The target is a DUF5659 domain-containing protein from Limosilactobacillus. Its binding site combines a helical face, bearing aromatic and basic side chains, with a short strand and the loops around it.

Target sequence: MNTATLKALQNWLHGRGYILEQGDSQLILKYHGKERAVITSPDRYQVKDLDLDFNDWVEFNKCIRNIRHYLASND

Starting antibody Fv: VH: QVQLVQSGAEVKKPGASVKVSCKGSGYRETNDLYHWVRQAPGQRLEWIGEIDPSDGYTYYNQKFKGRVTLTVDISASTAYMELSSLRSEDTAVYYCARDASSESDEDDGYVWGQGTLVTVSS VL: DVVMTQSPLSLPVTPGEPASISCRSSQSDEEFDSNFFANWYLQKPGQSPQLLIYGNSKRGSGVPDRFSGSGSGTDFTLKISRVEAEDVGVYYCMQDGTGFPTFGQGTKVEIK

A model of the two together, with the target as the first chain:
């Protein structure tokens, strides 16, 4: 996964309806224009919206883990 | 109905490897993750790792990294967990579980396999 | 690793009465508070675990409304408003927000 660039991660997330934006020293994860998380390290992130049904929650957590894995591979 | 059927119990010697299978049925989609969890006698549940069958994404509990390998055979609808360099403390019931994103129904939750007892004894 | 600590570890109850189980994470840094999601599972005797609560407070499908979850930060609670005989088993909390998922020790609920 690390040889996959940030662009490859963004494309993977886009296929799941998520947009990952690069901000100042952080990544911002959005779903339909709404921020769902802000990620600064593999184990440091803030969740912005917890009102998800089960299937959306499972997909969100999968997306978060893949972002965290990407960050860990680039540390 | 989503069902997970695991391979039978195994008895192994220290230093050996074990490969547990988890065959799924009733799925319409292969995007959901397989999770692996174990429970040693009298101990808490312990998460081992997860694998996304669609792209091979894995994430492991660091305690097992280097000793565990998760794989999926998509054509067989079967997930595998292989644990190497077995020790007596690896004696446990090993479970697979899968996100139940059933056929647009409102079935939420995880489907768990029946468990596979792995006994490691000298 | 995040350690989840459940209390009590053993909970004898009378049917029809409420039960409450707490779970606390070992997080050492307060900026992670909003990242914690407690899931709650019930493992009935001889069965695999089953999901009760996800994302702190959302009930899984088919889970009766006598089960409720609450909490934030490092402190989470599962409540059963009226315990029924089929509710016996071991209840586990699991965090799913920092590092890899980790489970509490379990709380054995049994009829006294």
């Amino acid at each position: 996964m690390n040889t996959a660039t940030l662009k490859a991660l963004q494309n993977w997330l886009h296929g799941r309806g998520y947009i990952l934006e690069q901000g100042d020293s952080q990544l911002i994860l959005k779903y339909h224009g709404k921020e769902r998380a802000v990620i600064t390290s593999p184990d440091r992130y803030q969740v912005k919206d917890l009102d998800l049904d089960f299937n959306d929650w499972v997909e969100f957590n999968k997306c978060i883990r893949n972002i965290r894995h990407y960050l860990a591979s680039n540390d | 109905q989503v069902q997970l059927v695991q391979s039978g119990a195994e008895v192994k010697k220290p230093g050996a490897s074990v490969k547990v299978s988890c065959k799924g049925s009733g799925y319409r989609e292969t995007n959901d993750l397989y999770h692996w969890v174990r429970q040693a006698p009298g101990q808490r549940l312990e998460w081992i790792g997860e694998i996304d069958p669609s792209d091979g994404y894995t994430y492991y509990n660091q305690k097992f990294k280097g000793r565990v390998t998760l794989t999926v055979d998509i054509s067989a609808s079967t997930a595998y967990m292989e644990l190497s360099s077995l020790r007596s403390e690896d004696t446990a019931v090993y479970y697979c579980a899968r996100d139940a994103s059933s056929e647009s129904d409102e079935d939420d939750g995880y489907v768990w396999g029946q468990g596979t007892l792995v006994t490691v004894s000298s | 690793d995040v350690v989840m600590t459940q209390s009590p570890l053993s909970l004898p109850v009378t049917p029809g009465e409420p039960a409450s189980i707490s779970c606390r994470s070992s997080q050492s840094d307060e900026e992670f508070d909003s990242n914690f999601f407690a899931n709650w599972y019930l493992q009935k005797p001889g069965q695999s675990p089953q999901l009760l609560i996800y994302g702190n407070s959302k009930r899984g499908s088919g889970v009766p409304d006598r089960f409720s979850g609450s909490g934030s930060g490092t402190d989470f609670t599962l409540k059963i408003s009226r315990v029924e005989a089929e509710d016996v088993g071991v209840y586990y909390c699991m965090q799913d927000g920092t590092g890899f998922p980790t489970f509490g020790q379990g709380t054995k609920v049994e009829i006294k």

Antibody residues carry H: or L: for the heavy or light chain and are numbered sequentially along each, while target residues have no prefix. All structures and outcomes are computed rather than measured, and reflect how a structure prediction model rates each variant's interface.

At the start, which serves as the first lead, H:Asp52 pairs with the target's Lys62, and H:Glu50 and L:Asp96 pair with Arg65. L:Tyr54 lies against Phe54 and Trp57, and the first light-chain loop runs along the strand.

The first mutant combines H:S101T, L:N35Y, L:K58N and L:D96T, and the modelled interface deteriorates. In the lead, L:Asn35 hydrogen-bonds to the backbone of Tyr45 and Val47, L:Lys58 and L:Asp96 form salt bridges with Asp51 and Arg65, and H:Ser101 grazes Asn55. The mutant cannot be placed reliably, so lost charge pairs and crowding at the strand are only possible causes.

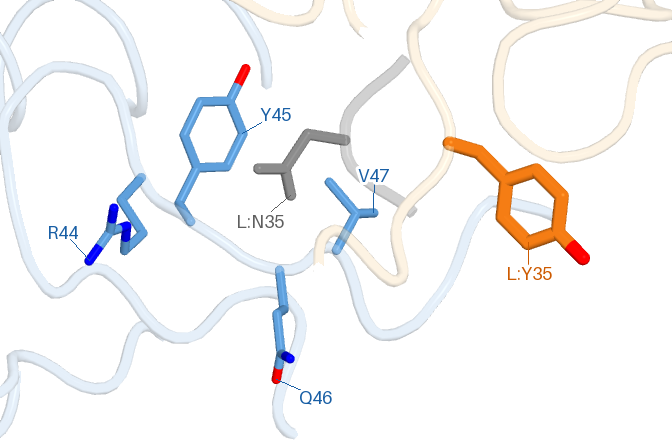
L:N35Y is laid onto the earlier pose beside Tyr45 and Val47, with the old side chain gray, the new one orange and target residues blue. Each close-up shows one of several predicted models, with close polar atoms joined by dashes; a bond that most other predictions lack is treated as absent in the text.

With L:F32S and L:D96E, the modelled interface stays about the same. Serine gives up the contact of L:Phe32 with Asp43, while the longer glutamate keeps the Arg65 salt bridge and adds a hydrogen bond to Asn61. Elsewhere, H:Asp55 pairs with Arg16. Gains and losses may cancel, and neither change is kept.

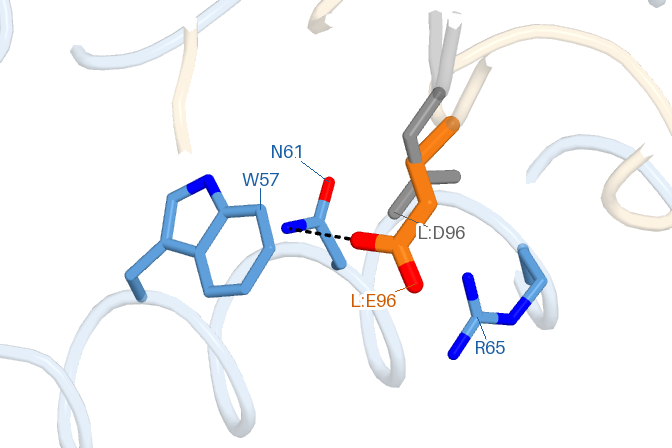
L:D96E is shown with Trp57, Asn61 and Arg65.

The modelled interface deteriorates under H:L33V, L:Y54I and L:D96E. H:Leu33 normally rests on Lys62, while L:Tyr54 covers Asp53, Phe54 and Trp57 and hydrogen-bonds to the Phe54 backbone. No dependable pose emerges. Since L:D96E is tolerated in the previous mutant, suspicion falls on the two smaller side chains.

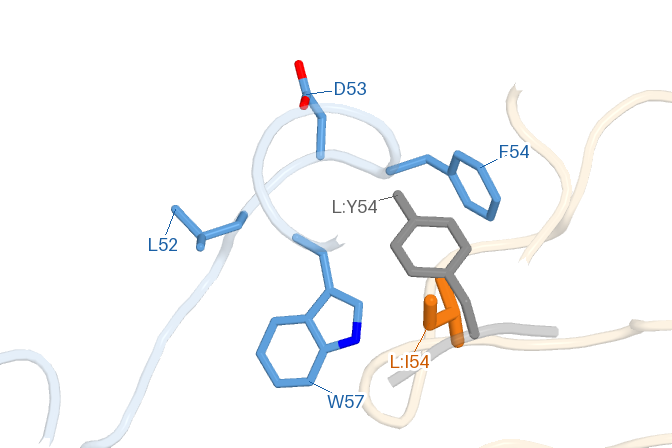
L:Y54I appears beside Asp53, Phe54 and Trp57.

Pairing H:Y57F with L:F37H leaves the modelled interface essentially level. Phenylalanine meets His69 as tyrosine does, suggesting that this contact needs no hydroxyl. L:Phe37 sits against Val47 and Leu50, whereas histidine only brushes Val47, and the bridge from L:Asp96 to Arg65 also disappears. The contacts do not explain why these losses cost so little. The start remains the current lead.

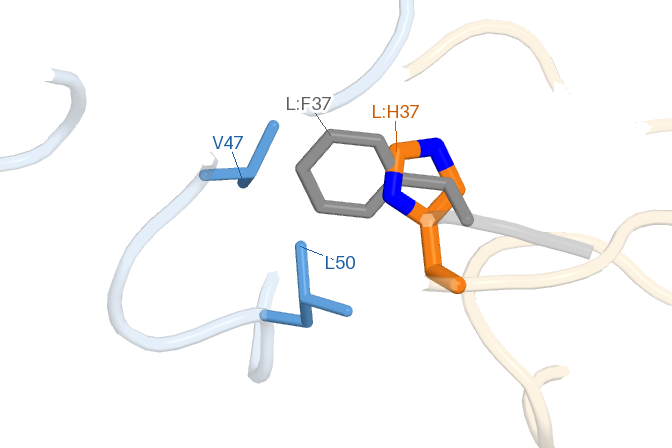
L:F37H is shown near Val47 and Leu50, with the old binder laid onto the new pose.

H:D108Y and L:G99S together make little difference to the modelled interface. Tyrosine lies against Phe54, as the aspartate does. Serine hydrogen-bonds to Asp43, which glycine hardly reaches, but L:Leu51 loses Phe54 as neighboring contacts shift. New hydrogen bonds evidently do not guarantee a better prediction, and both changes are set aside.

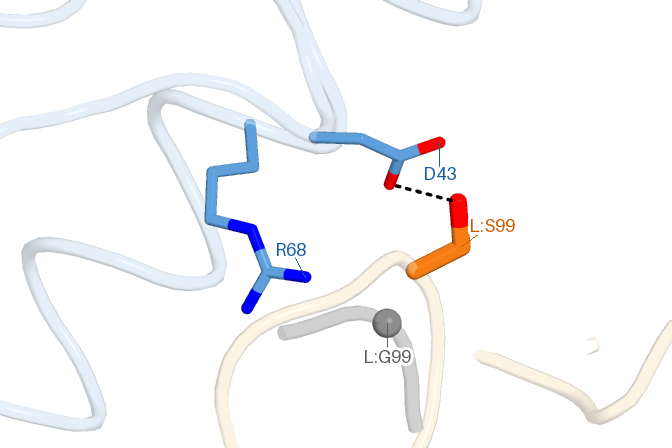
L:G99S is drawn with Asp43 and Arg68.

A mutant carrying H:E50I, H:D108L, L:G55D and L:P101E sees its modelled interface deteriorate. Isoleucine cannot reproduce the salt bridge from H:Glu50 to Arg65, and H:D108L alters a contact with Phe54. The new acids replace compact residues that skim Trp57 and Arg65, where there may be little room. Without a trustworthy pose, these explanations cannot be separated.

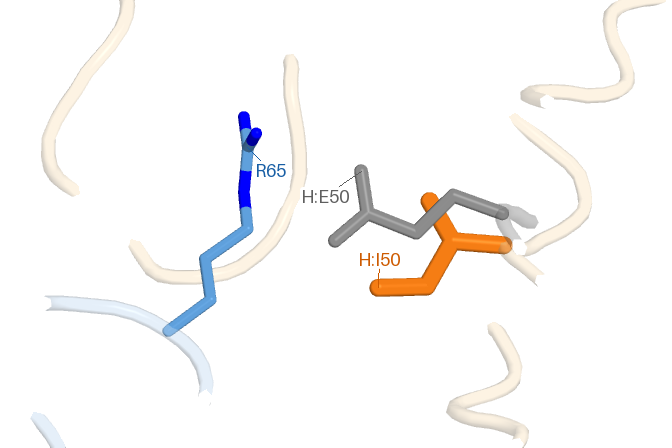
H:E50I is laid onto the earlier pose next to Arg65.

Next come H:R28T, L:N35S, L:G60F and L:T98Y, and the modelled interface improves. L:Phe60 reaches Phe54, where glycine offers no lasting contact. L:Ser35 preserves hydrogen bonding to the strand backbone and rests against Val47, while L:Tyr98 turns a glancing contact with Asp43 into packing. Neither residue at H:28 engages the target steadily. Covering more of the hydrophobic Phe54 ring plausibly helps, though no change is tested alone. All four pass into the current lead.

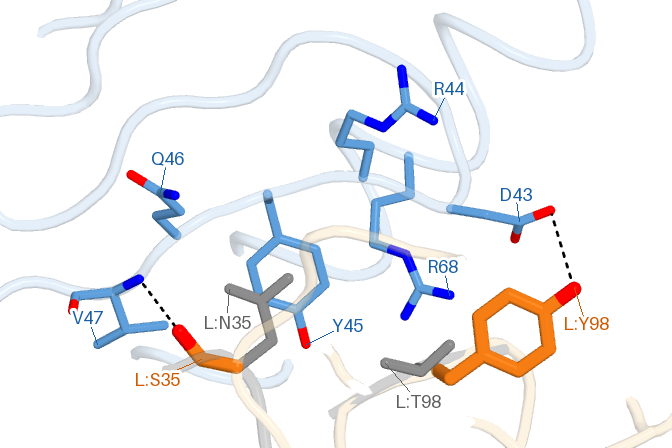
L:N35S and L:T98Y are shown with Asp43 through Val47 and Arg68.

On this new background, H:D55E and H:Y57R leave the modelled interface much as it is. Glutamate loses the hydrogen bond to Trp12 and the salt bridge to Arg16 made by H:Asp55. Arginine trades the tyrosine's packing against Lys62 and Asn66 for contact with His69 and a hydrogen bond to Ser73. New light-chain salt bridges to Arg44 and Arg68 may offset the losses, and the lead stands.

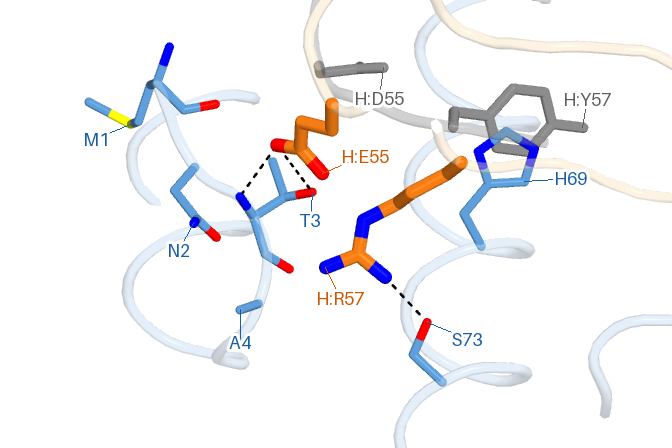
H:Y57R and H:D55E appear with Met1 through Ala4, His69 and Ser73, the old binder laid onto the new pose.

When H:Y57D, L:S34G and L:P101D are combined, the modelled interface deteriorates sharply. In the lead, H:Tyr57 contacts Lys62 and Asn66, L:Ser34 hydrogen-bonds to the Asp43 backbone, and L:Pro101 lies at the edge of Arg65. The mutant's placement is uncertain, but adding a glycine and removing a proline could loosen two light-chain loops.

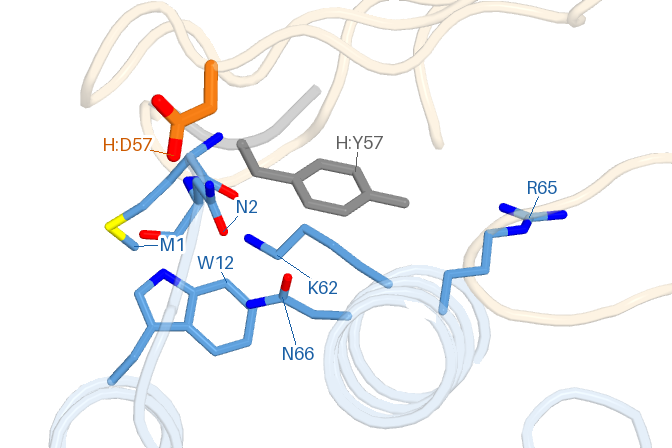
H:Y57D is laid onto the earlier pose near Lys62, Arg65 and Asn66.

A large deterioration of the modelled interface follows H:E50Q, H:Y59W, H:D99L and L:F37M. The original residues span the site, with H:Glu50 and H:Tyr59 on Arg65, H:Asp99 on Val58, and L:Phe37 on Val47 and Trp57. Glutamine lacks the charge for a salt bridge and methionine lacks a flat ring, although no reliable structure shows whether either matters.

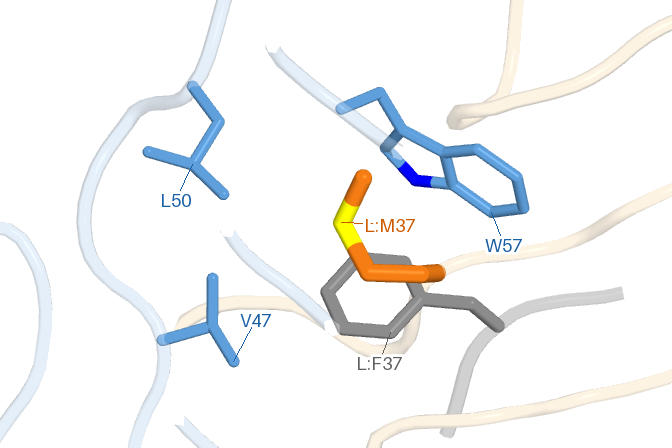
L:F37M is shown among Val47, Leu50 and Trp57.

With H:Y57W, L:F37L, L:Y54R and L:Y98D, the modelled interface deteriorates severely. These changes enlarge the ring beside Lys62 and strip away rings that meet Val47, Phe54, Trp57 and Asp43. The new contacts cannot be resolved, but arginine seems poorly suited to the aromatic patch, and an aspartate at L:98 could repel Asp43.

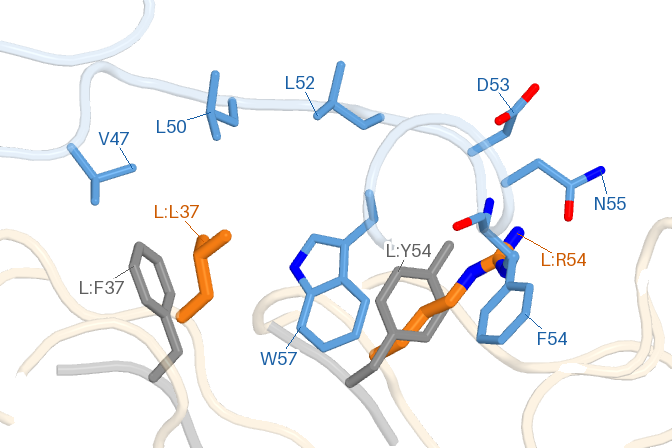
L:Y54R and L:F37L are drawn with Val47, Leu50, Phe54 and Trp57.

L:N39Y and L:Y54P cause the modelled interface to deteriorate. L:Asn39 only grazes Trp57, and a tyrosine may not fit in its place. Proline can supply neither the broad ring of L:Tyr54 nor its hydrogen bonds to the backbone of Leu52 and Phe54. The pose is too uncertain to confirm either idea.

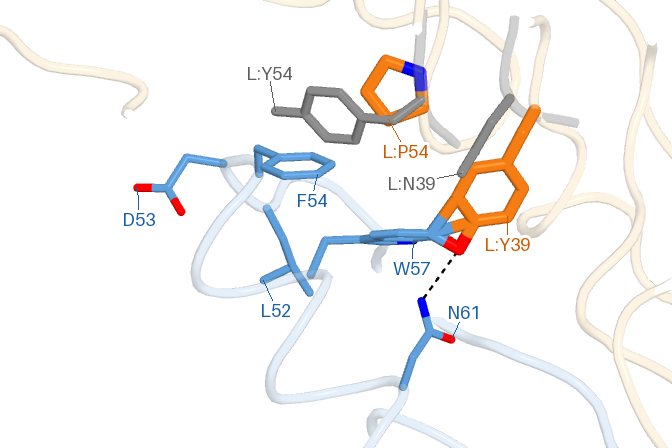
L:Y54P and L:N39Y appear near Leu52, Phe54, Trp57 and Asn61.

H:D99A and L:D96Q cause the modelled interface to improve greatly. Alanine retains the aspartate's contact with Val58 and adds Phe54. Glutamine gives up the Arg65 salt bridge and lightly touches Tyr45, Trp57 and Asn61. Arg65 also leaves H:Glu50, pairing instead with H:Asp52 and H:Asp55. Burying a charge is costly, so removing acids near hydrophobic residues may explain the gain. Size could matter too, since leucine at H:99 belongs to a much poorer mutant. Both changes enter the current lead.

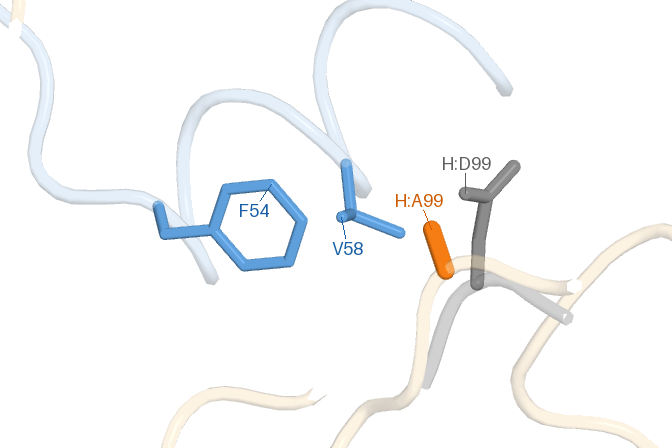
H:D99A is shown with Phe54 and Val58, the old binder laid onto the new pose.

Introducing H:L33Q, L:E31D, L:D33Q and L:Y54V makes the modelled interface deteriorate steeply. In the lead, L:Glu31 has no stable partner and L:Asp33 scarcely meets Gln46. H:Leu33, however, rests on Arg65, and L:Tyr54 holds Phe54 and Trp57 along with its backbone hydrogen bonds. These two are the likelier losses, though the mutant yields no credible pose.

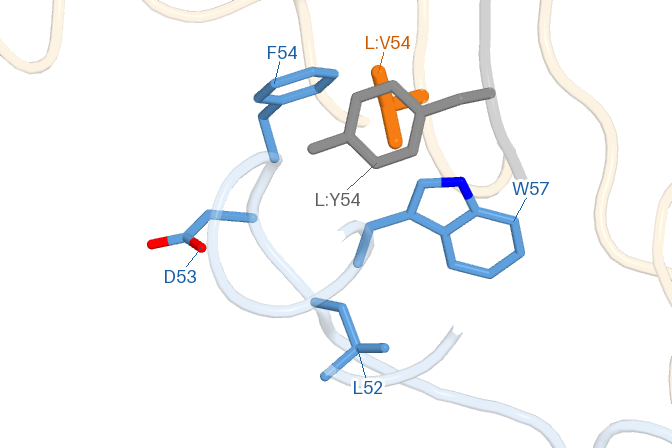
L:Y54V is drawn beside Leu52, Asp53, Phe54 and Trp57.

With H:Y57D, L:F60Y and L:Y98P, the modelled interface improves. Where H:Tyr57 leans on Arg65 and His69, aspartate forms a salt bridge and a backbone hydrogen bond with Arg65, plus a hydrogen bond to His69. L:Tyr60 stays on Phe54, and L:Pro98 meets Asp43 and Tyr45 in place of the tyrosine's contact with Arg44. H:Glu50 regains Arg65, and L:Gln96 hydrogen-bonds to Asn61. H:Y57D also occurs in an earlier, much poorer mutant, so its companions or its background probably make the difference. All three changes are kept.

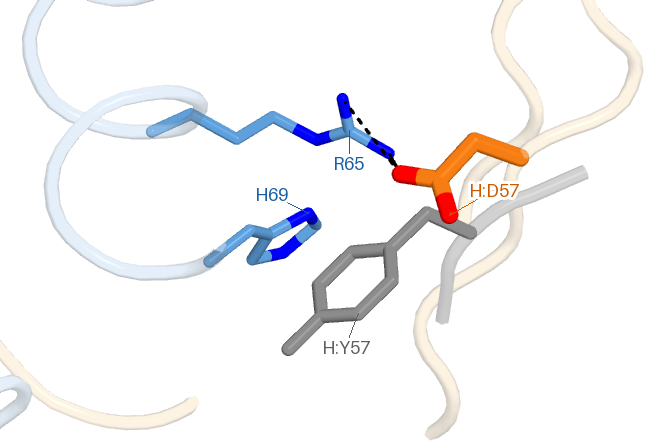
H:Y57D is shown with Arg65 and His69.

This mutant is the best design overall, differing from the start by H:R28T, H:Y57D, H:D99A, L:N35S, L:G60Y, L:D96Q and L:T98P. Its modelled interface is greatly improved over the starting one and is predicted with moderate confidence.

Final sequence: VH: QVQLVQSGAEVKKPGASVKVSCKGSGYTETNDLYHWVRQAPGQRLEWIGEIDPSDGDTYYNQKFKGRVTLTVDISASTAYMELSSLRSEDTAVYYCARAASSESDEDDGYVWGQGTLVTVSS VL: DVVMTQSPLSLPVTPGEPASISCRSSQSDEEFDSSFFANWYLQKPGQSPQLLIYGNSKRYSGVPDRFSGSGSGTDFTLKISRVEAEDVGVYYCMQQGPGFPTFGQGTKVEIK

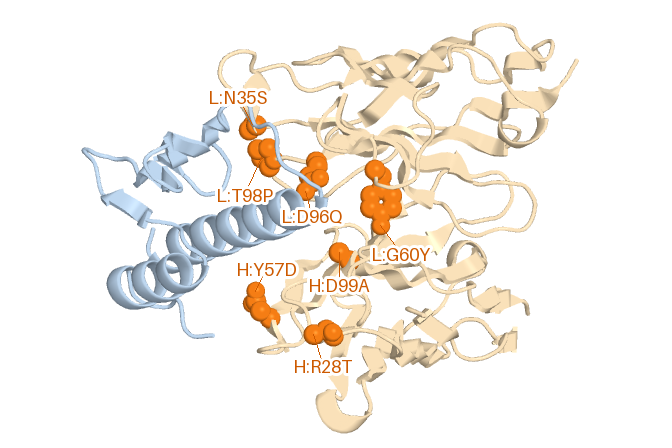
The whole final complex shows the target in pale blue and the binder in pale orange, with side chains that differ from the start as orange spheres.

The predictions favor a binder that surrounds the target's Phe54, Trp57 and Val58 with uncharged side chains: tyrosine at L:54, aromatic rings at L:37, L:60 and H:110, a small alanine at H:99 and a neutral amide nearby at L:96. Acids fit best at H:50, H:52 and H:57, facing Lys62 and Arg65, with further charge pairs from L:Glu31 to Arg44 and from L:Lys58 to Asp51. Along the strand, compact serine at L:35 and proline at L:98 sit well against Tyr45.

The predictions disfavor every mutant that replaces L:Tyr54, removes the charge of H:Glu50, swaps out H:Leu33 or puts an acid in place of L:Pro101. Those changes always come with others, so each warning is an inference. Taken together, the models favor keeping the aromatic patch covered and placing negative charge where a basic target residue can meet it.